Q: What surface of the target does the binder cover?

A: The target is thioredoxin from Liquorilactobacillus. The binder, a nanobody, covers a mostly nonpolar patch around the redox-active cysteine motif, where a loop runs into a helix. Every structure here is a prediction, and every binding outcome is inferred from those structures, not measured.

Q: Here are the sequences, each numbered sequentially along its chain, not by an antibody scheme.

Target: MSKVKEISDTNFQEEISQGVNLIDFNAVWCPPCQMMKPILAHLSENPEFATVGFKSLDVDHSPAIAQQLQIQGIPTFILTKDGKIVDRITGFIPEPALAQRIKQYL

Starting nanobody: QVQLQESGGGLVQAGGSLRLSCKASGIIFSKYIMTWYRQAPGKERELVALIYTSGEVLTVDSVKGRFTISRDNVQNTVYLEMNNLKPEDTAVYYCNAANLRLRVNYWGQGTQVTVSS

The predicted pose of the binder on its target:
Amino acid sequence: MSKVKEISDTNFQEEISQGVNLIDFNAVWCPPCQMMKPILAHLSENPEFATVGFKSLDVDHSPAIAQQLQIQGIPTFILTKDGKIVDRITGFIPEPALAQRIKQYL
Amino acid sequence: QVQLQESGGGLVQAGGSLRLSCKASGIIFSKYIMTWYRQAPGKERELVALIYTSGEVLTVDSVKGRFTISRDNVQNTVYLEMNNLKPEDTAVYYCNAANLRLRVNYWGQGTQVTVSS
Repeated sequence: MSKVKEISDTNFQEEISQGVNLIDFNAVWCPPCQMMKPILAHLSENPEFATVGFKSLDVDHSPAIAQQLQIQGIPTFILTKDGKIVDRITGFIPEPALAQRIKQYL
Repeated sequence: QVQLQESGGGLVQAGGSLRLSCKASGIIFSKYIMTWYRQAPGKERELVALIYTSGEVLTVDSVKGRFTISRDNVQNTVYLEMNNLKPEDTAVYYCNAANLRLRVNYWGQGTQVTVSS
């Protein structure tokens, strides 16, 4: 089953505090965001990424973090390691390319 | 006033083809991502295909190779060419126009596609 966790402004800092996390900043009305959902679900179930936290943040319901991080386009994927942002990817990205980006920080 | 008007739906036999059109007014069409969605009775609305302002397309696996999305920025129209239609393609098809930078989107009223076996 998918291991993508929905997070919000209220728990964002806690959720990224440890380990490698990939956060999908998205909105329900955003078509390329919807195309990314099965890709993230598939990656979250891949044993190679078992230690990676896969997180989803809806920018319409949690605008504060999106504004703070200057998310100007969606989807945007933020990679964090132990609470620090280490990578940012804007726009749709194919699964192999996203997997390769995540591996760089493991 | 923004308007999206779908047309081209109807009843077709399995294996047949249809071409849906969605004409837009009230927007700068070339700046909008155009998307086709569909909703079968009792199911959630699902994305079928989208076309970016650049002309790049994304298509869901269930219709890949059978459906083709295209756009004409002169006629302010997006198309969905549907080939080798199957009964499971039966749904109301909706056009969506989205500008991700402005964070707005608009919906058409839908056109019925019915595929008989």

How do they meet?

A: Nanobody residues from all three CDR loops and the framework surround the target's Pro31, Pro32 and Met35. CDR2 also reaches the target's Phe92, and CDR3 its Trp29, Cys30 and Asp60. Each design makes substitutions in the nanobody and is compared with the parent sequence, meaning the best so far.

Q: What happens with I33L, R103G and N105R?

A: Predicted binding is weaker. In the parent sequence, Ile33 of CDR1 rests on the target's Pro32. In CDR3, Arg103 lies against the target's Trp29 and forms a salt bridge with its Asp60, while Asn105 grazes that tryptophan. Glycine cannot keep the salt bridge, but the design has no reliable placement on the target, so its new contacts are unknown.

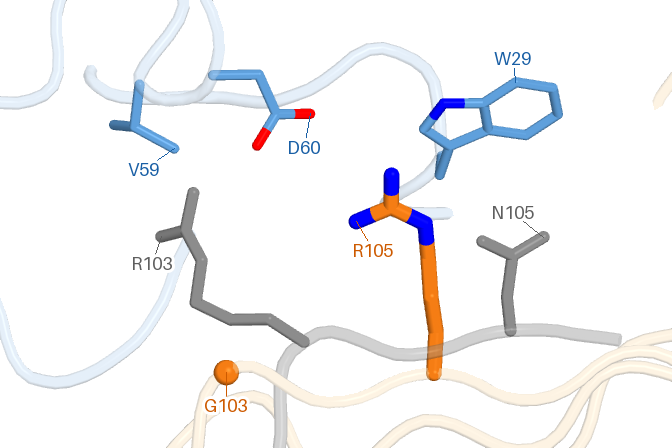
R103G and N105R near the target's Trp29, Val59 and Asp60, with old side chains in gray, new ones in orange and target residues in blue. The close-ups each come from a single predicted structure, whose polar contacts are dashed; the discussion ignores those that don't recur across predictions.

Q: And L58G with L102A?

A: This pair is predicted to weaken binding, and how it docks is uncertain. The binder's Leu58, in CDR2, covers the target's Met35 and Phe92, whereas Leu102 in CDR3 makes no consistent contact. Stripping the side chain from that nonpolar patch is the likelier cause.

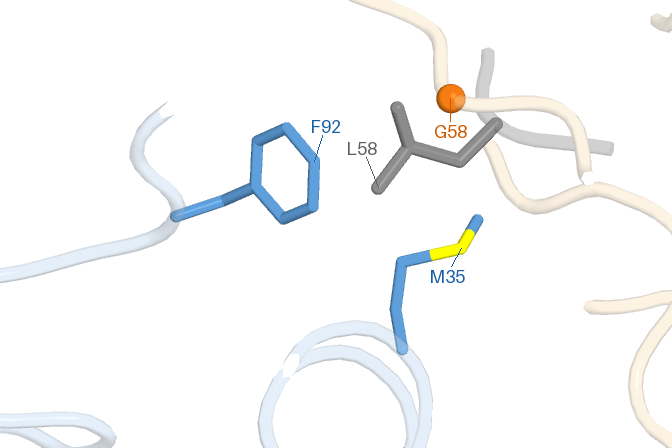
L58G beside the target's Met35 and Phe92.

Q: What about L50M, A98P and R103F?

A: They are predicted to be deleterious. The binder's Leu50, in CDR2, sits on the target's Pro31 and Pro32, and Ala98 in CDR3 also meets Pro31. Proline may distort the loop, and phenylalanine gives up the salt bridge, but no dependable complex emerges to distinguish these explanations.

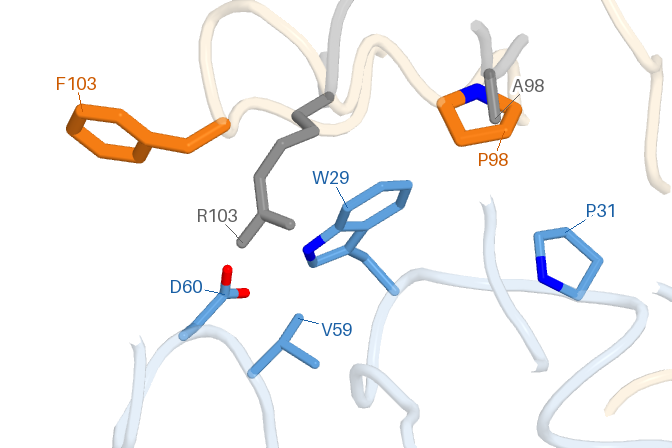
R103F and A98P, overlaid on the earlier design's pose, with the target's Trp29, Pro31, Val59 and Asp60.

Q: How do L58I and N96R fare?

A: Predicted affinity falls, and the binding mode becomes unclear. Isoleucine branches closer to the backbone than leucine and may fit the target's Met35 and Phe92 less well. Arginine also puts a long, charged chain where the binder's Asn96, at the base of CDR3, only brushes the target's Pro31.

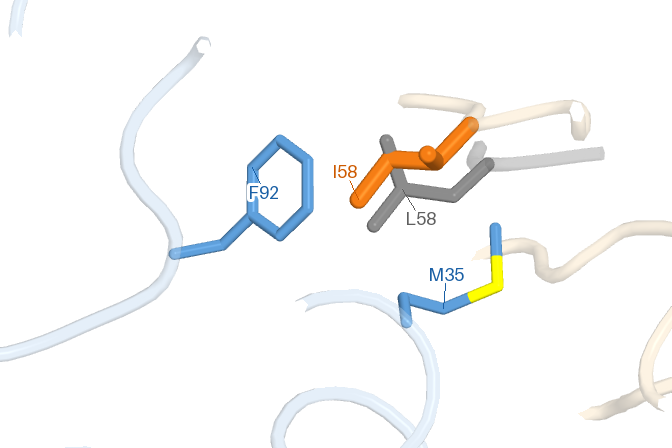
L58I with the target's Met35 and Phe92.

Q: What do N96G and L100P do?

A: They are predicted to be harmful. The binder's Leu100, in CDR3, leans on the target's Trp29 and Cys30. Proline shortens that reach and restricts the backbone, while glycine loosens the loop's base. Either might misshape CDR3, though the model offers no trustworthy arrangement to confirm it.

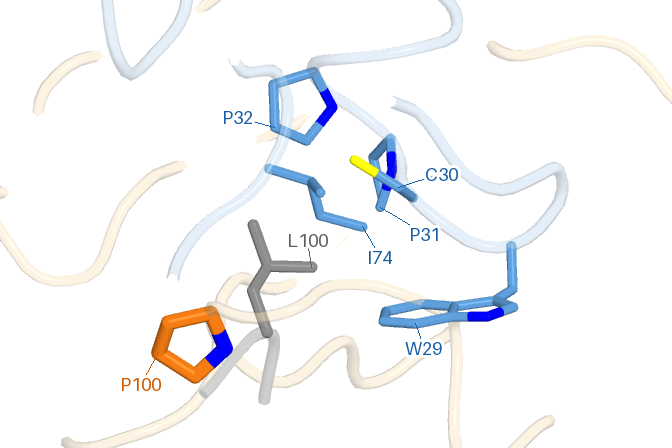
L100P, superimposed on the earlier design's pose, among the target's Trp29, Cys30, Pro31, Pro32 and Ile74.

Q: And T59N, R103S and N105K?

A: Predicted binding weakens, with no settled position on the target. The binder's Thr59, in CDR2, and Asn105 only skim the target's Met35 and Trp29, respectively. Serine removes the charge that pairs with the target's Asp60, and a lysine two positions along apparently does not compensate.

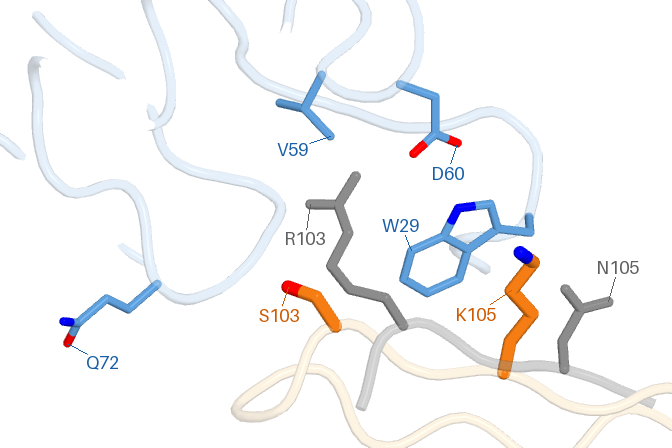
R103S and N105K near the target's Trp29, Val59, Asp60 and Gln72.

Q: What comes of L58M, R103P and N105I?

A: The combination is predicted to weaken binding. Methionine keeps the binder's position 58 nonpolar, and isoleucine could in principle suit the target's Trp29. Proline, however, removes the salt bridge and constrains CDR3. The docking is too uncertain to assess these separately.

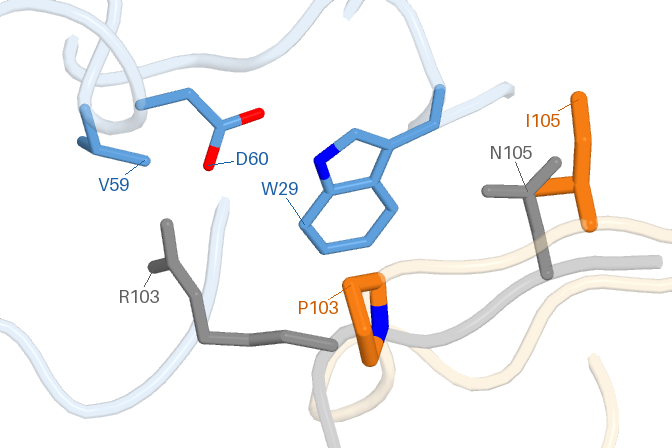
R103P and N105I with the target's Trp29, Val59 and Asp60.

Q: How about Y52S and T59I?

A: They are predicted to be neutral, so the parent sequence stays. The binder's Tyr52, in CDR2, lies on the target's Pro32, while serine makes no lasting contact. Isoleucine grazes the target's Met35 just as threonine does. The tyrosine ring therefore seems dispensable.

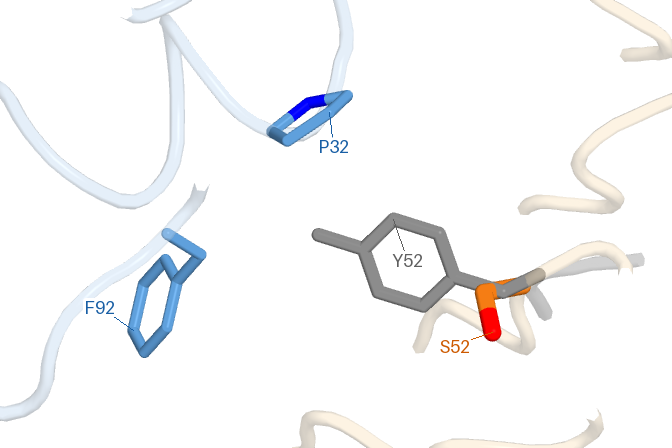
Y52S near the target's Pro32 and Phe92.

Q: What is the effect of L50M with L58W?

A: Predicted affinity drops. Both CDR2 leucines occupy nonpolar sites, one on the target's Pro31 and Pro32, the other on its Met35 and Phe92. Methionine is more flexible and tryptophan much larger, so shape may matter as well as hydrophobicity, though neither can be placed reliably.

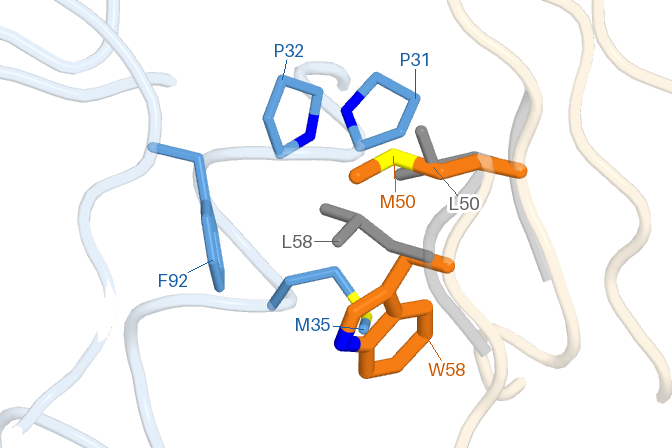
L50M and L58W, laid over the earlier design's pose, with the target's Pro31, Pro32, Met35 and Phe92.

Q: And L50I with L100K?

A: Predicted binding is weaker, and the complex is poorly defined. Isoleucine changes the branching against the target's two prolines, while lysine brings a charge to where leucine meets the target's Trp29 and Cys30. Burying that charge without a partner could be costly.

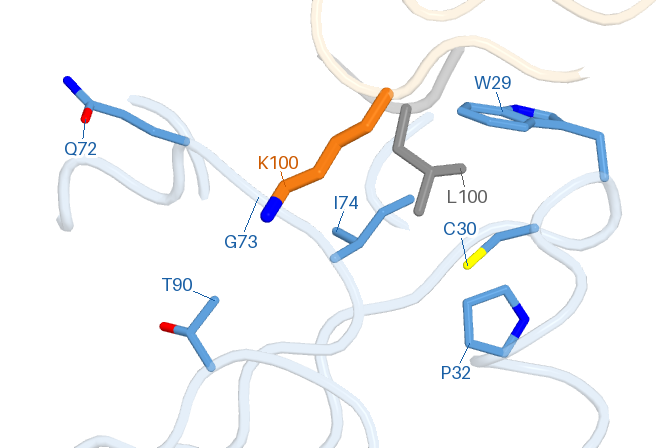
L100K, overlaid on the earlier design's pose, near the target's Trp29, Cys30, Pro32, Gln72, Gly73, Ile74 and Thr90.

Q: What about L100V and R103F?

A: These are predicted to be deleterious. Valine has less reach than leucine toward the target's Trp29 and Cys30, and phenylalanine cannot pair with its Asp60. Any stacking of the new ring on that tryptophan is speculative, since no convincing docked structure appears.

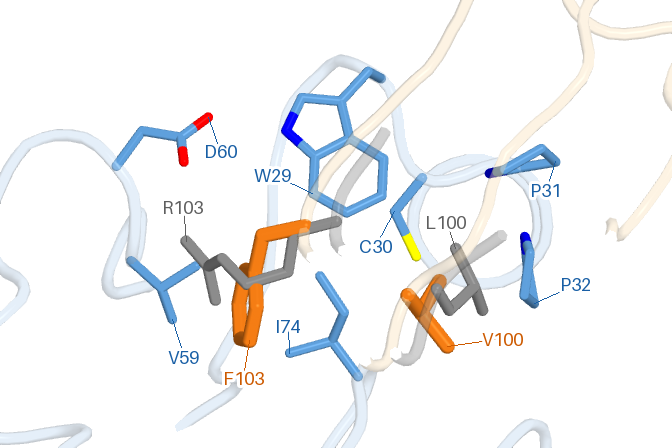
L100V and R103F with the target's Trp29, Cys30, Pro31, Pro32, Val59, Asp60 and Ile74.

Q: How does the design with T35M and Y52I do?

A: Predicted affinity falls, leaving its orientation in doubt. The binder's Thr35, in CDR1, sits against the target's Pro31, where a longer methionine may not fit. Since losing Tyr52 from the binder is tolerated in the serine design, T35M is the stronger suspect.

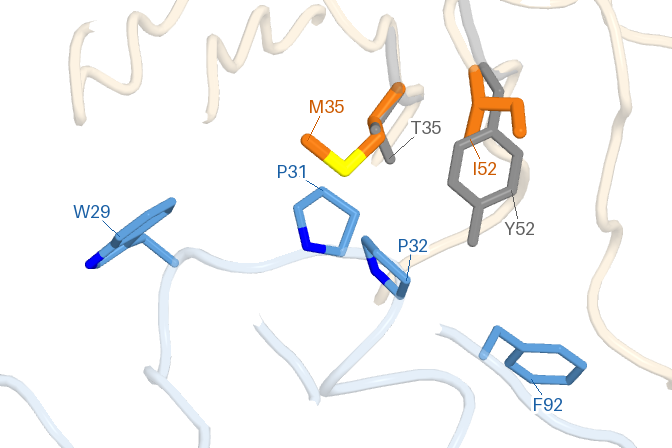
Y52I and T35M, superimposed on the earlier design's pose, with the target's Trp29, Pro31, Pro32 and Phe92.

Q: And R103Q with N105Y?

A: They are predicted to be harmful, and the new contacts cannot be resolved. Glutamine is polar but lacks arginine's charge for the target's Asp60, and tyrosine adds bulk beside its Trp29. Every design replacing the binder's Arg103 so far has weaker predicted binding, although each also carries other substitutions.

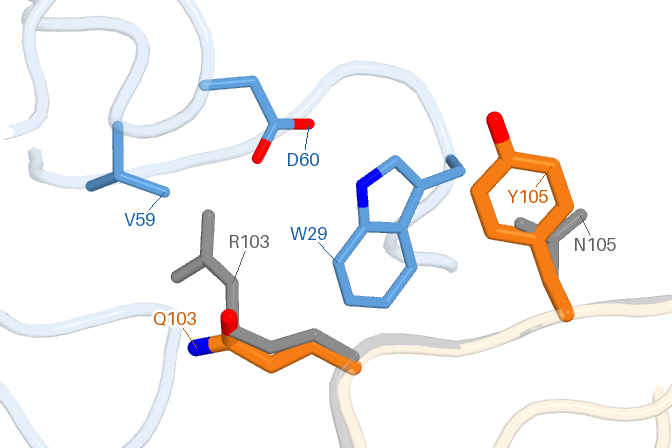
R103Q and N105Y, laid over the earlier design's pose, near the target's Trp29, Val59 and Asp60.

Q: What happens with A98F, L100Y and N105L?

A: Predicted binding is far stronger, and this becomes the parent sequence. Where the binder's Ala98 meets only the target's Pro31, phenylalanine spans Trp29, Cys30, Pro31, Pro32 and Ile74. The binder's Tyr100 keeps the target's Trp29, gives up Cys30 and extends to its Gln72, Gly73 and Ile74 loop. Leu105 in the binder settles against the target's Trp29 and Pro31, where asparagine makes only a glancing contact.

Elsewhere, the binder's Tyr52 and Glu56 reach the target's Phe92, Leu50 trades the target's Pro31 for Met35, and Arg103 leaves the target's Trp29. Fuller burial of nonpolar surface probably explains the gain, but the credit belongs to the set.

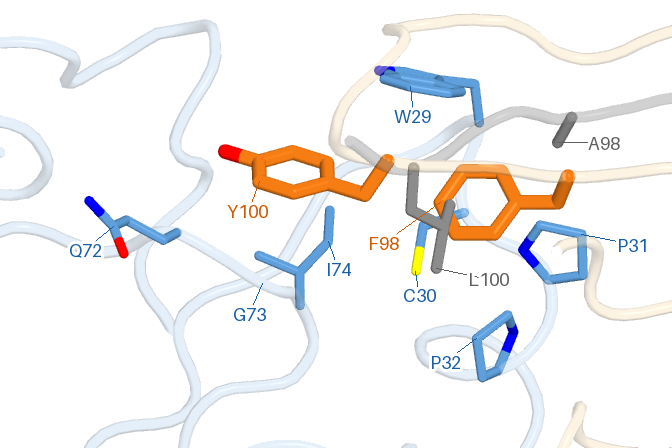
L100Y and A98F among the target's Trp29, Cys30, Pro31, Pro32, Gln72, Gly73 and Ile74.

Q: What do Y52D and V57P do?

A: They are predicted to be beneficial, and both carry forward. The binder's Tyr52 contacts the target's Pro32 and Phe92, and Val57 grazes Phe92, yet neither replacement touches the target consistently. Meanwhile, the binder's Leu50 regains the target's Pro31, and Arg103 returns to the target's Trp29. Proline might steady CDR2, but the direct contacts do not explain the improvement.

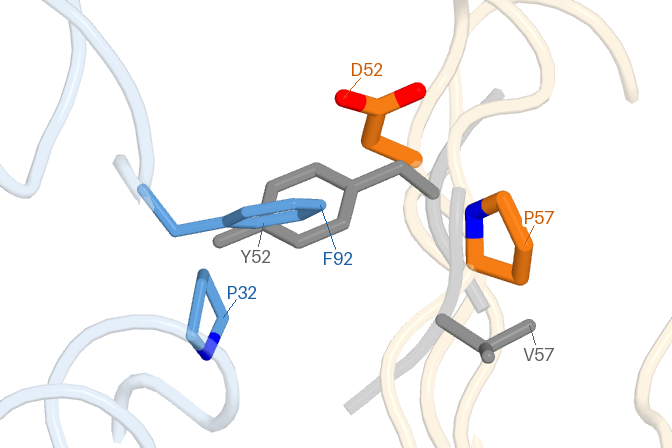
Y52D and V57P near the target's Pro32 and Phe92.

Q: And N96S with F98L?

A: Predicted affinity falls sharply, and the design no longer docks reliably. The binder's Asn96 only brushes the target's Pro31, whereas Phe98 fills the space between the target's Trp29, Cys30, prolines and Ile74. Leucine is smaller and lacks the flat ring, which probably accounts for much of the loss.

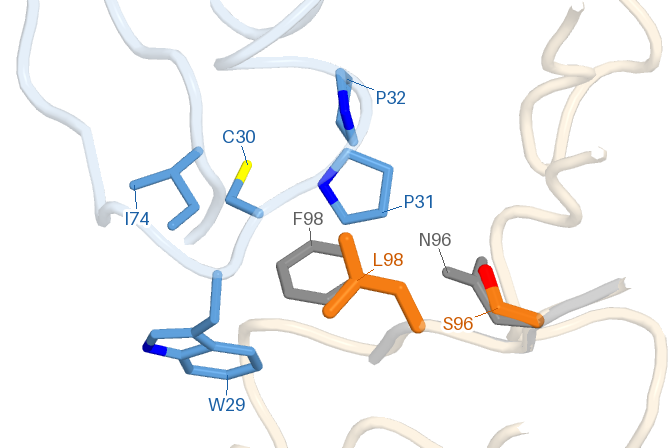
F98L and N96S, overlaid on the earlier design's pose, with the target's Trp29, Cys30, Pro31, Pro32 and Ile74.

Q: How do L58F and Y100F fare?

A: The pair is predicted to strengthen binding and joins the parent sequence. The binder's Phe58 keeps leucine's contacts with the target's Met35 and Phe92 and adds Pro94. Phe100 lies against the target's Val59, Gln72, Gly73 and Ile74, as tyrosine does in the design it derives from, so the hydroxyl seems unnecessary. The binder's framework Tyr37 also gains contact with the target's Pro31. Wider coverage at position 58 is a plausible cause, though it is not isolated.

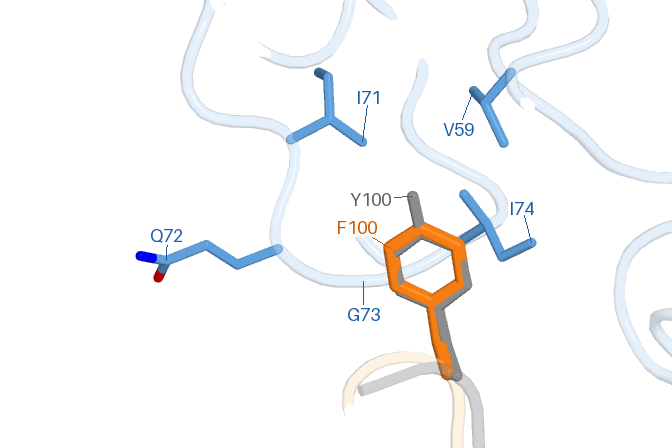
Y100F beside the target's Val59, Ile71, Gln72, Gly73 and Ile74.

Q: What about F58L, F98L and L105N?

A: Predicted binding is much weaker, with no credible placement. The binder's positions 58 and 105 revert to their starting residues, presumably loosening contact with the target's Pro94, Trp29 and Pro31. F98L again removes the central ring, and its presence in both large losses points to that ring's importance.

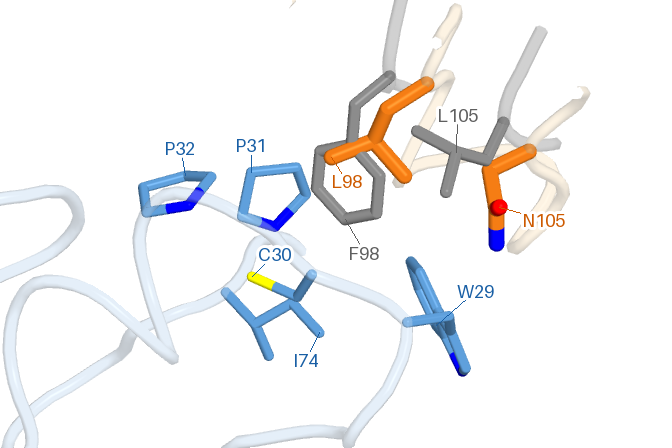
F98L and L105N with the target's Trp29, Cys30, Pro31, Pro32 and Ile74.

Q: And L50G, F98Y and L105F?

A: They are predicted to be strongly deleterious. Glycine removes the side chain covering the target's Pro31 and Pro32, tyrosine adds a hydroxyl in the nonpolar site by its Cys30 and Ile74, and phenylalanine may crowd its Trp29. The structure is too uncertain to single one out.

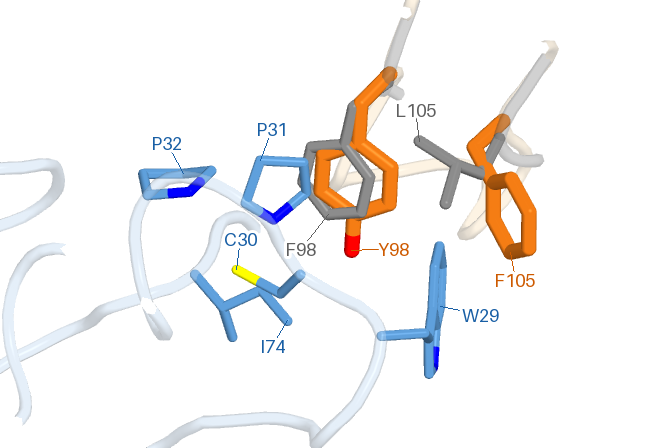
F98Y and L105F, superimposed on the earlier design's pose, with the target's Trp29, Cys30, Pro31, Pro32 and Ile74.

Q: Which design is best overall?

A: The one carrying Y52D, V57P, L58F, A98F, L100F and N105L. Its predicted binding is far stronger than the starting nanobody's, and its interface is modelled with confidence.

Final sequence: QVQLQESGGGLVQAGGSLRLSCKASGIIFSKYIMTWYRQAPGKERELVALIDTSGEPFTVDSVKGRFTISRDNVQNTVYLEMNNLKPEDTAVYYCNAFNFRLRVLYWGQGTQVTVSS

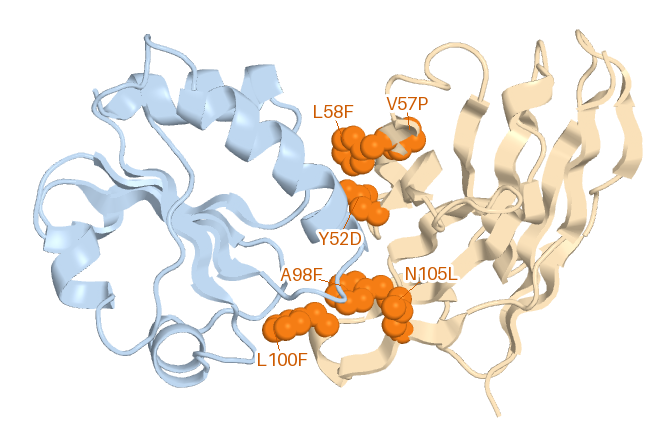
The whole final complex, with the target in pale blue, the binder in pale orange and side chains that differ from the start as orange spheres.

Q: What does this target want from a binder?

A: The predictions favor closely fitted nonpolar side chains, especially in CDR3. The binder's Phe98 sits centrally against the target's Trp29, Cys30, Pro31, Pro32 and Ile74. An aromatic ring at binder position 100 covers the target's Gln72 to Ile74 loop, and leucine at 105 flanks its Trp29 and Pro31. In CDR2, phenylalanine at 58 spans the target's Met35, Phe92 and Pro94.

They also favor keeping the binder's Ile33, Thr35, Tyr37, Leu47 and Leu50 around the target's prolines, with Tyr37 hydrogen-bonding to the target's Gln34. Binder position 52 needs no ring. Arg103 is prudent to retain, although it is not among the final design's main contacts.

The predictions disfavor designs that replace the binder's Leu50 or Phe98, put proline at 98, 100 or 103, shrink or charge position 100, or add positive charge at 96 or 105. Because every substitution comes with others, these are patterns across designs, and no single one is established alone.